Q: The target is a DinB family protein from Verrucomicrobiota: MIAHSVRDNLAAIEQGLDLLTDISPAHYVQRAPLCFNSTAGGHLRHVIEHYLSFLQGLQTGEVDYEARSRDPLIESDPDYAAGQLEIIKRRLAAFAEANADRPLRVRVETAPSGAVAPWSASTALRELEFLLSHTVHHYALVAVVCRLAGQAVPPDFGMAPSTLRYLKTQTAACAR

The starting nanobody, numbered sequentially along its chain, is: EVQLVESGGGLVQAGGSLRLSCVASGITISGDHLAWYRQPPGNERDWVATIYDDRTFYADSVKGRFTVSRDNAKNTLYLQMNSLEPEDTATYYCWDKENFIWGQGTLVTVSS

Co-folded model of the target and the binder:
């Protein structure tokens, strides 16, 4: 179970690395009025900072996704962002199966009124499932932002790994 | 034991200079993404500077005044702080982002 979730998150990280290799610095920070004035850099920072919060929180058992980003370079510099994904990739690749059901307390961004968000019970496996879904969501928006700016993006960018596996099975069945 | 130990903090007058050191033991920091953060009294921890490979990066508030560097032979990260202002008063932390290890912090107080 945990090995499958780790593999899917690593595949998502590789998609991000490939994008960051190809994206121009200008397109990375270009605002998209049709997409709430967001940038590819802003979406990548959300993805990267969530993974970093998870990895940091594994040390304490408390993952706080409400923690504000303190590293604006992730949003503005695609080569720097790629370096952050490489750190995340190395740490997730070393993630032991023994940690699959490790209990965690998590805090998400659910307090728009300024009140402190409550802690929720979770596990490392559950958080990896959340992180994958959260990443795929932001990647879909990155694909939109990039295409509006004229930046080439692979047609399958932002597809969930389970969707990509389904499509491969469908193709293999047809090729028989 | 793996740890990062900061030193070089203290009281300094505005316009003065300090050099902070962060000595690593139990790990080699060569090639790691290393950063300085600071926490002003009663505030959140703020990013100050990052070094990885041969590239350095600075927050706008310290650009041109602070210089991050490392000495791989001494396994040490440095922060040279010049033209210090009262707003620079904070506890300064080093962070090895690769290993997710923070130092204990060193207090810098800049008096007017």
């Amino acid at each position: 179970m945990i090995a499958h979730s780790v593999r899917d998150n690593l595949a998502a990280i590789e998609q991000g690395l490939d994008l960051l290799t190809d994206i121009s610095p200008a397109h990375y920070v270009q605002r998209a009025p049709l997409c709430f004035n967001s940038t590819a850099g802003g979406h990548l920072r959300h993805v990267i900072e969530h993974y970093l919060s998870f990895l940091q929180g594994l040390q304490t058992g408390e993952v706080d996704y409400e923690a504000r980003s303190r590293d604006p370079l992730i949003e503005s510099d695609p080569d720097y962002a790629a370096g952050q994904l490489e750190i995340i990739k190395r740490r997730l690749a070393a993630f032991a199966e023994a940690n699959a059901d490790r209990p965690l307390r998590v805090r998400v961004e659910t307090a728009p009124s300024g009140a402190v968000a409550p802690w929720s019970a979770s596990t490392a496996l559950r958080e990896l499932e959340f992180l994958l879904s959260h990443t795929v969501h932001h990647y879909a928006l990155v694909a939109v932002v990039c295409r509006l700016a004229g930046q080439a993006v692979p047609p399958d960018f932002g597809m969930a790994p389970s969707t990509l596996r389904y499509l491969k099975t469908q193709t293999a069945a047809c090729a028989r | 034991e793996v740890q990062l130990v900061e030193s070089g903090g203290g009281l300094v007058q505005a316009g003065g200079s300090l050099r902070l050191s962060c000595v690593a033991s139990g790990i080699t920091i060569s090639g790691d993404h290393l950063a300085w953060y600071r926490q002003p009294p009663g505030n959140e921890r703020d990013w100050v500077a990052t070094i990885y490979d041969d590239r350095t990066f600075y927050a706008d508030s310290v650009k041109g005044r602070f210089t991050v560097s490392r000495d791989n032979a001494k396994n040490t990260l440095y922060l040279q702080m010049n033209s210090l202002e009262p707003e620079d008063t904070a506890t300064y932390y080093c962070w090895d982002k690769e290993n997710f290890i923070w130092g204990q912090g060193t207090l810098v107080t800049v008096s007017s």

A: All structures and binding effects discussed here are computed; none is measured.

Q: In the binder, CDR1 residue H33 rests on target G83 and I87 and hydrogen-bonds to Q84. CDR3 residue F100 lies against target L52, L55, Q56, I87 and R91, its backbone bonding to Q59. Should H33→I + F100→L go into affinity maturation?

A: Yes; the pair is predicted to boost binding and becomes the reference. I33 meets target Y80, while L100 keeps L55 and R91 and moves its backbone bond to Q56. Aliphatic side chains may fit these partly nonpolar surfaces better, though neither swap can claim the gain alone.

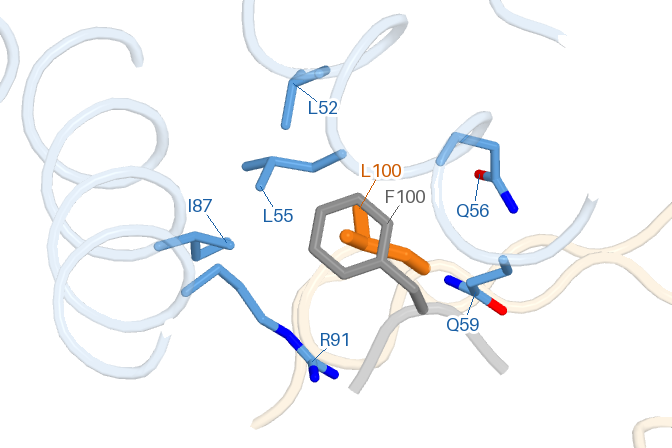
F100→L beside target L52, L55, Q56, I87 and R91, with the old side chain gray, the new one orange and target residues blue. Throughout, dashed lines are the polar contacts of just the one model drawn; the text follows the consensus of the predictions, so the two can differ.

Q: Binder L100 now leans on target L55 and R91. How does L100→V affect the thermodynamic favourability of binding?

A: It goes down in the prediction. Valine touches target L55 and Q56 but loses R91 and the backbone bond, probably because it is too short to span the site.

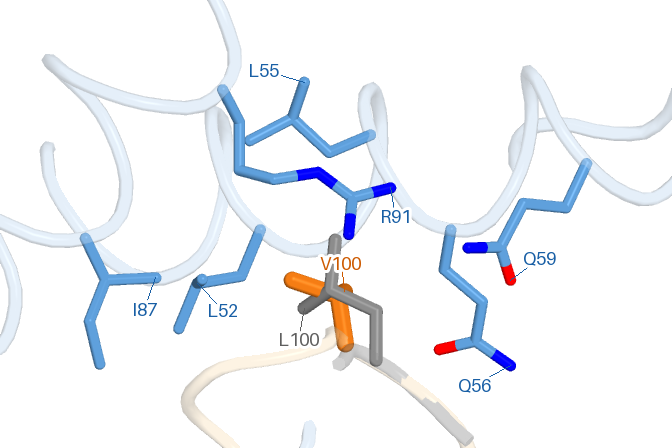
L100→V near target L55, Q56 and R91.

Q: Binder Y52, in CDR2, rests on target Y80. K97, in CDR3, forms a salt bridge with target D71 and a hydrogen bond with Q84. Does Y52→F + K97→N retain less affinity than the reference?

A: Yes, it is predicted to retain less. F52 still meets target Y80 and N97 still bonds to Q84, but the D71 bridge is gone. Asparagine may offer too little in exchange, although the swaps are not separated here.

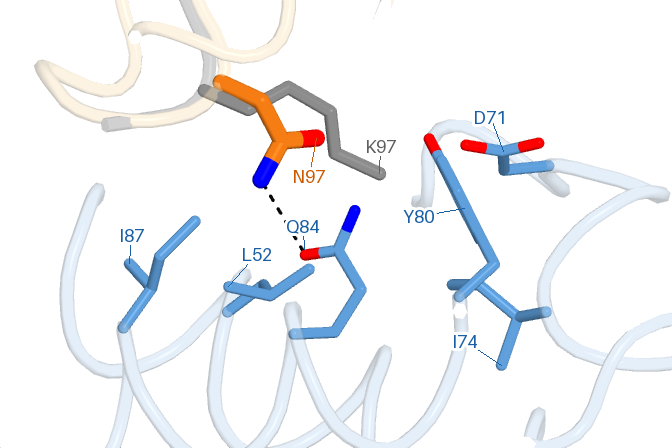
K97→N with target D71, Y80 and Q84.

Q: In the binder's CDR3, W95 contacts target S69, and N99 only grazes Q59 and R91. Does W95→M + N99→W favour or disfavour binding?

A: It does neither, as modelled, so the reference stands. M95 brushes target Q56 and the W99 backbone bonds to Q59, while binder K97 lets go of Q84. These small gains and losses may cancel.

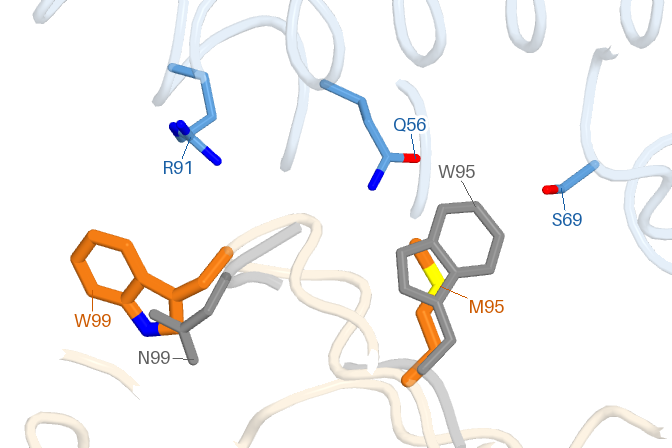
W95→M + N99→W with target Q56, S69 and R91.

Q: Binder F57, in CDR2, sits against target L73, and I101, in CDR3, skims Q56. Which direction does binding move with F57→Y + I101→G?

A: Sharply downward, by prediction. Y57 keeps target L73, G101 makes no lasting contact, and binder W95 and K97 lose some packing. That hardly explains so large a drop. The added hydroxyl may be poorly accommodated, or glycine may loosen the loop.

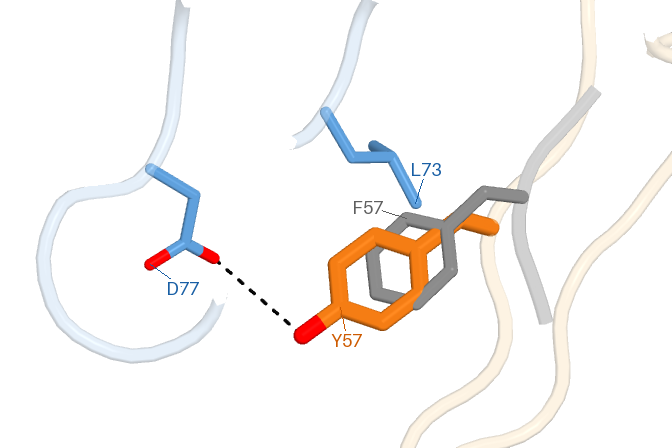
F57→Y near target L73 and D77.

Q: Binder L100 has its side chain on target L55 and R91 and its backbone bonded to Q56. Which binds more strongly, L100→M or the reference?

A: The reference is expected to. Methionine reaches both L55 and R91 but lacks the backbone bond, and binder W95 leaves target S69. A flexible, unbranched chain may seat the loop less firmly than leucine does.

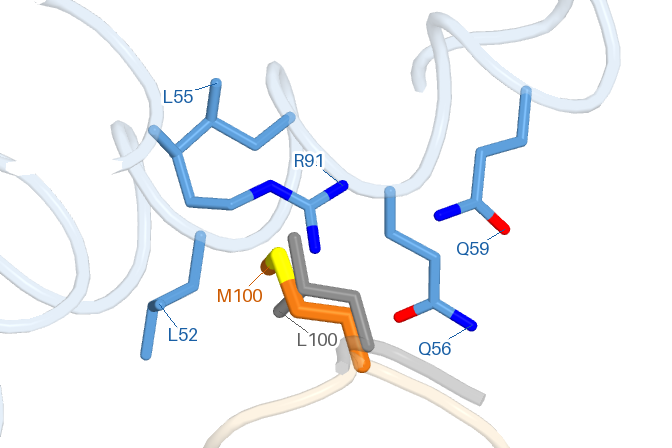
L100→M among target L55, Q56 and R91.

Q: Take that same leucine together with binder I101, which sits at the edge of target Q56. Should L100→I + I101→V go into affinity maturation?

A: It is optional; predicted binding is about the same, and the reference stays. I100 covers target L55, Q56 and R91, while V101 has no stable partner. Isoleucine's similar size and branching probably let it stand in for leucine. Binder R55 loses its bridge to target D77 with no evident net cost.

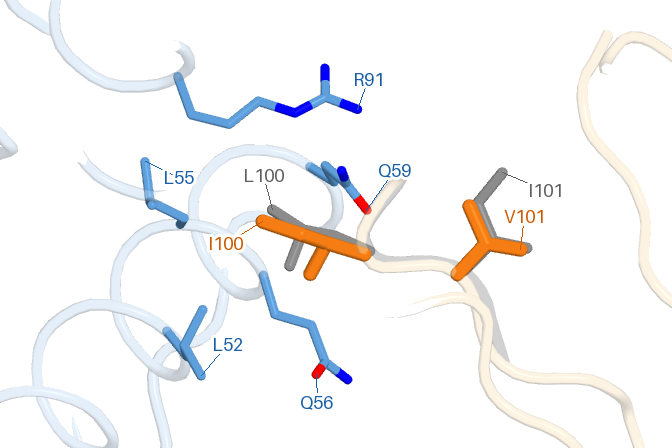
L100→I + I101→V with target L55, Q56 and R91.

Q: Binder E98, in CDR3, pairs with target R90, and L100 touches L55 and R91. What does E98→L + L100→F do to the favourability of binding?

A: The computed favourability falls steeply. L98 settles on target I87 and R91, giving up the salt bridge, and F100 contacts L55, Q56 and R91. Elsewhere, binder T50 leaves target L73. The lost charge pair and the bulkier ring could both contribute, and the added nonpolar contact evidently does not compensate.

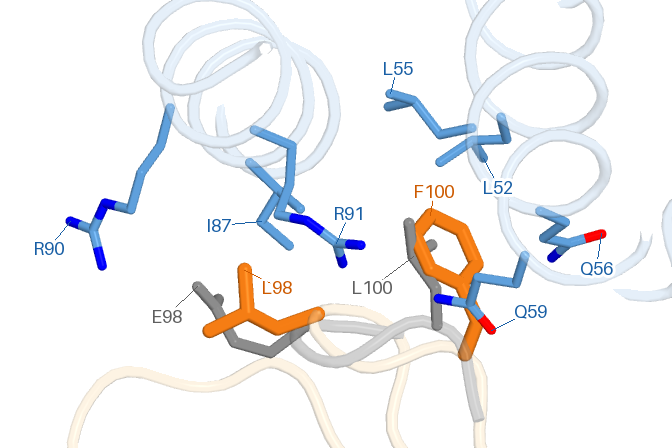
E98→L + L100→F with target L55, Q56, I87, R90 and R91.

Q: In CDR2, binder T50 nestles against target L73 and Y80, and R55 forms a salt bridge with D77. Does T50→I + R55→S hold less affinity than the reference?

A: Yes, far less in the model. I50 only grazes target D71, L73 and Y80, and S55 finds no consistent partner. Losing packing and charge pairing together probably weakens the hold of CDR2.

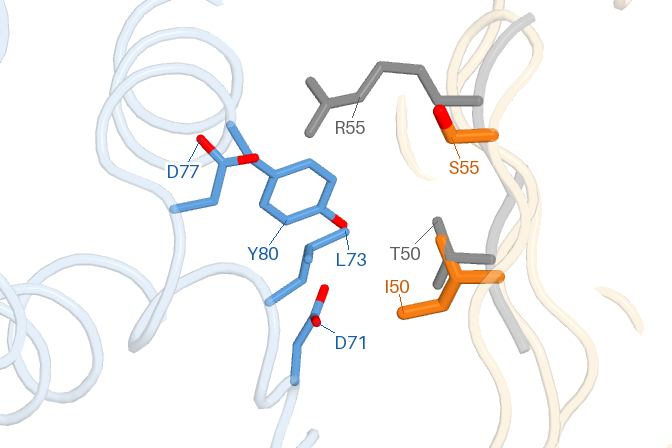
T50→I + R55→S with target D71, L73, D77 and Y80.

Q: With binder T50 on target L73 and Y80, and E98 bridged to R90, does T50→I + E98→N help or hinder binding?

A: Neither, according to the prediction, and it is not carried forward. I50 keeps target L73, and N98 trades the R90 bridge for contact with I87. So that bridge looks dispensable. Isoleucine at 50 can also be tolerated, which casts suspicion on R55→S in the previous variant without proving it responsible.

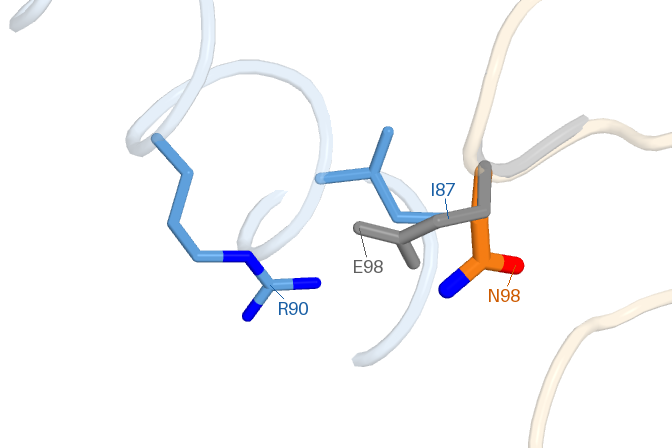
E98→N beside target I87 and R90.

Q: Binder Y52 lies against target Y80. Which way does binding move with Y52→V?

A: Nowhere; the prediction stays about flat, and tyrosine remains. Valine also touches target Y80, suggesting that a modest nonpolar contact is enough in this reference.

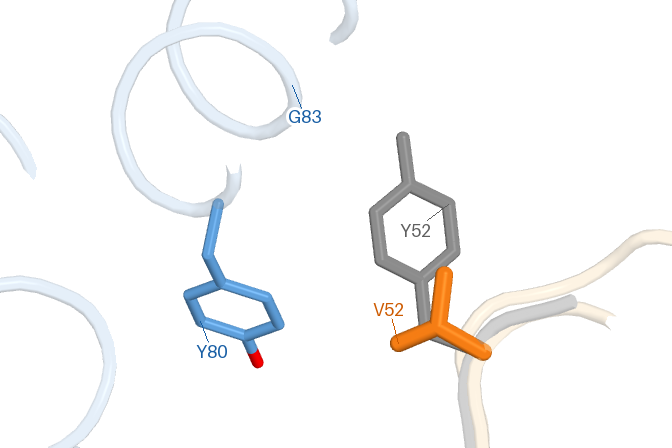
Y52→V next to target Y80 and G83.

Q: Binder Y52 still touches target Y80, and K97 engages D71 and Q84. Rank Y52→F + K97→S against the reference.

A: The variant is predicted to be stronger and becomes the new reference. F52 keeps target Y80, and S97 bonds to Q84 without any D71 bridge. Binder I33 gains target G83 and I87, and W95 shifts from S69 to Q56.

This differs from Y52→F + K97→N only at 97, so serine is favoured over asparagine, and the missing bridge alone cannot explain that earlier loss. A smaller side chain may let the binder settle closer to the helix. The share due to Y52→F remains unknown.

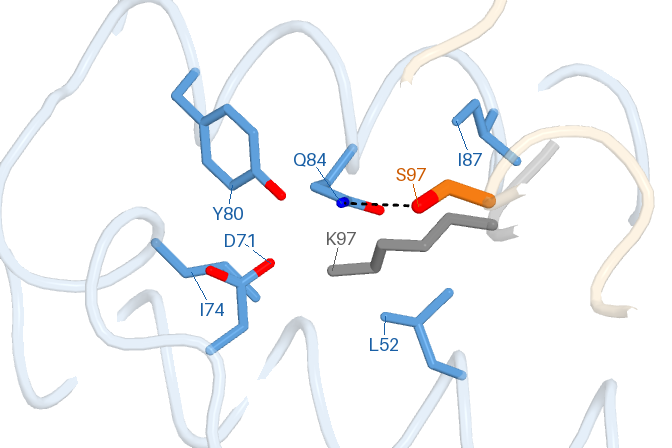
K97→S with target D71, Y80, Q84 and I87.

Q: Binder F57 contacts target L73, and S97 hydrogen-bonds to Q84. Should F57→I + S97→L go into affinity maturation?

A: No; it is predicted to undermine binding severely. The model cannot place this binder reliably, so there are no new contacts to interpret. Leucine cannot make serine's side-chain hydrogen bond and may crowd the helix, but removing the ring at 57 could matter too.

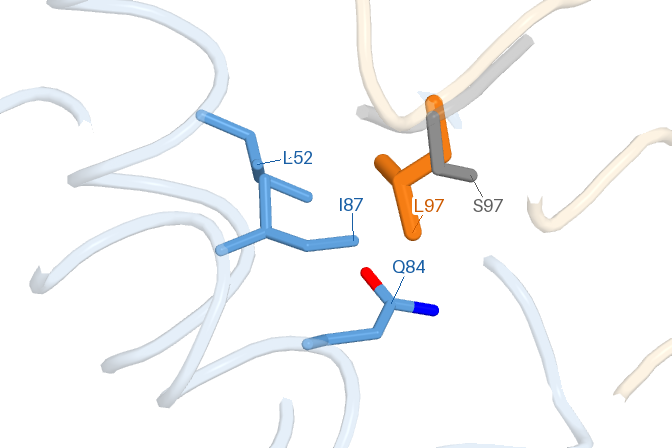
S97→L near target L52, Q84 and I87.

Q: Binder F52 rests on target Y80. How does F52→V affect the favourability of binding?

A: It is computed to go down. Valine keeps target Y80, but binder I33 loses G83. Since valine matched tyrosine earlier, the value of a ring here seems to depend on context: phenylalanine may support the closer fit seen with S97.

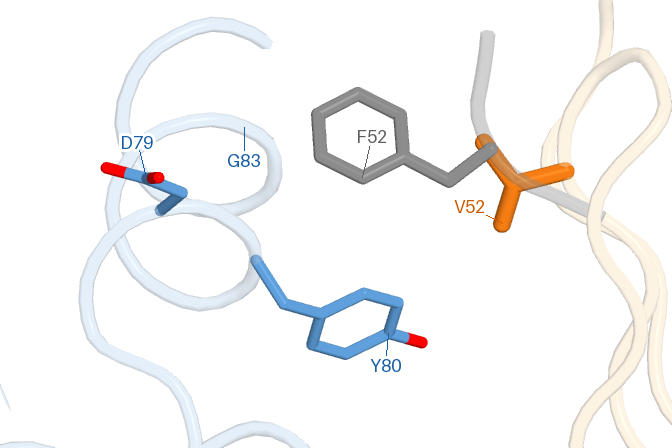
F52→V with target D79, Y80 and G83.

Q: Binder D53, in CDR2, has no lasting contact with the target. Does D53→R retain less affinity than the reference?

A: No, it is predicted to hold more, and it takes over as the reference. R53 forms a salt bridge with target D79, which binder R55 now also pairs with and F52 leans on. Replacing a negative charge with a long, positive side chain probably suits the acidic patch of target D77 and D79. A residue that touches nothing can still be within reach of a partner.

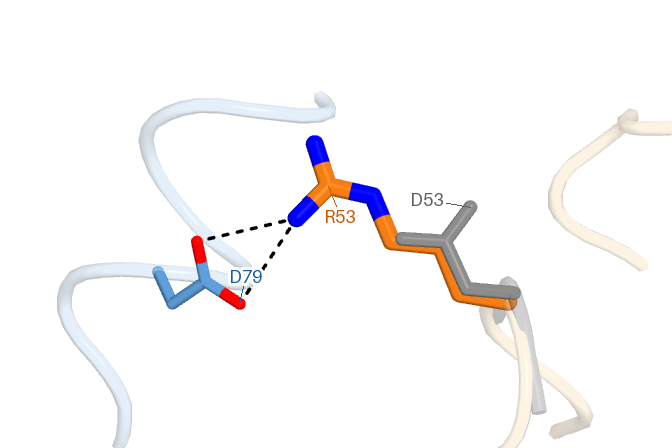
D53→R beside target D79.

Q: Binder I33 now spans target Y80, G83, Q84 and I87, while L100 contacts L55, Q56 and R91. Does I33→T + L100→Y favour or disfavour binding?

A: It strongly disfavours predicted binding. T33 keeps only target Y80, and binder T50 loses that residue. Y100 reaches target L52 and hydrogen-bonds to Q56 but leaves L55. Threonine is probably too small and polar to cover the helix, and tyrosine may be too bulky; their effects cannot be separated.

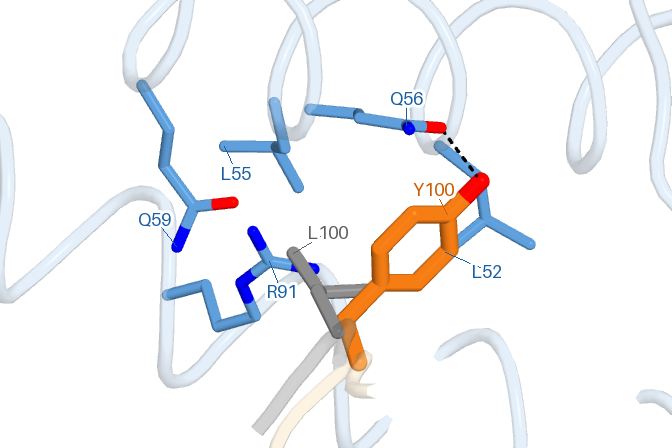
L100→Y among target L52, L55, Q56 and R91.

Q: Binder F52 covers target D79, Y80 and G83, and F57 lies on L73. Which direction does binding move with F52→L + F57→Y?

A: Far downward in the prediction. Binder L52 merely brushes target Y80, Y57 stays on L73, and neither R53 nor R55 pairs with D79 any longer. The ring at 52 may help position CDR2 for those bridges. F57→Y is also suspect, since it appears in an earlier large loss, though never by itself.

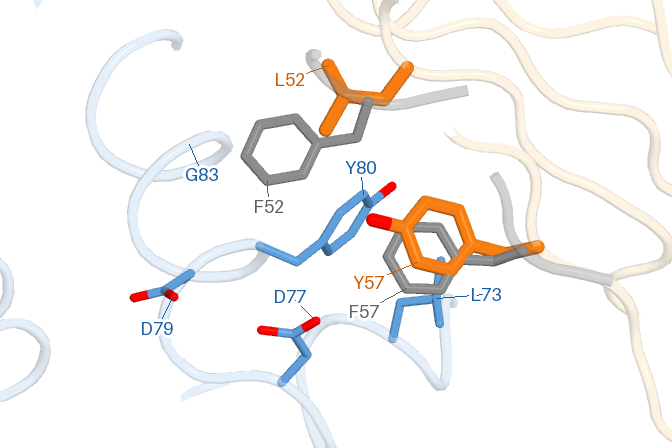
F52→L + F57→Y with target L73, D77, D79, Y80 and G83.

Q: Which design comes out best overall?

A: The one carrying H33→I + Y52→F + D53→R + K97→S + F100→L. It is predicted to bind far better than the start, with a confidently modelled interface.

Its sequence is: EVQLVESGGGLVQAGGSLRLSCVASGITISGDILAWYRQPPGNERDWVATIFRDRTFYADSVKGRFTVSRDNAKNTLYLQMNSLEPEDTATYYCWDSENLIWGQGTLVTVSS

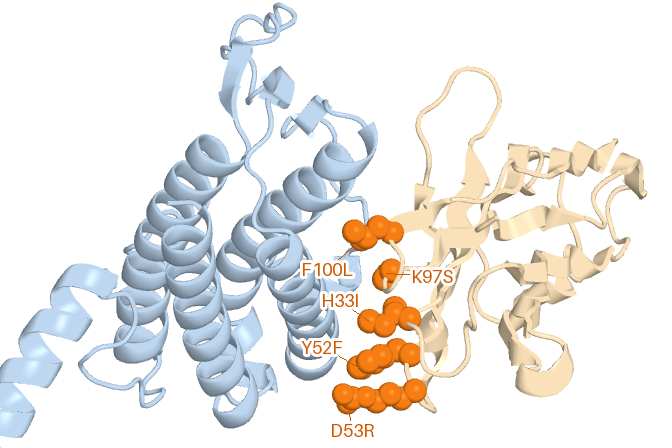
The whole final complex, with the target pale blue, the binder pale orange and side chains that differ from the start as orange spheres.

Q: What does this target want from a binder?

A: The predictions favour close nonpolar packing on the helix bearing target Y80, G83, Q84 and I87, supplied by binder I33 and F52. A small polar residue at binder 97, serine among those tried, bonds to target Q84. Binder R53 and R55 bring positive charge to target D79 and D77, while W47, T50 and F57 gather around target L73. Binder 100 suits a medium-sized, branched side chain, leucine or perhaps isoleucine, against target L55, Q56 and R91. Binder E98 pairs with target R90 but appears replaceable by asparagine.

The predictions argue against valine or methionine at binder 100, asparagine rather than serine at 97, and shrinking F52 once S97 is present. They also counsel caution with aromatic rings at 100, leucine at 97 or 98, threonine at 33, glycine at 101, and replacing R55 or F57, though that evidence comes only from paired swaps.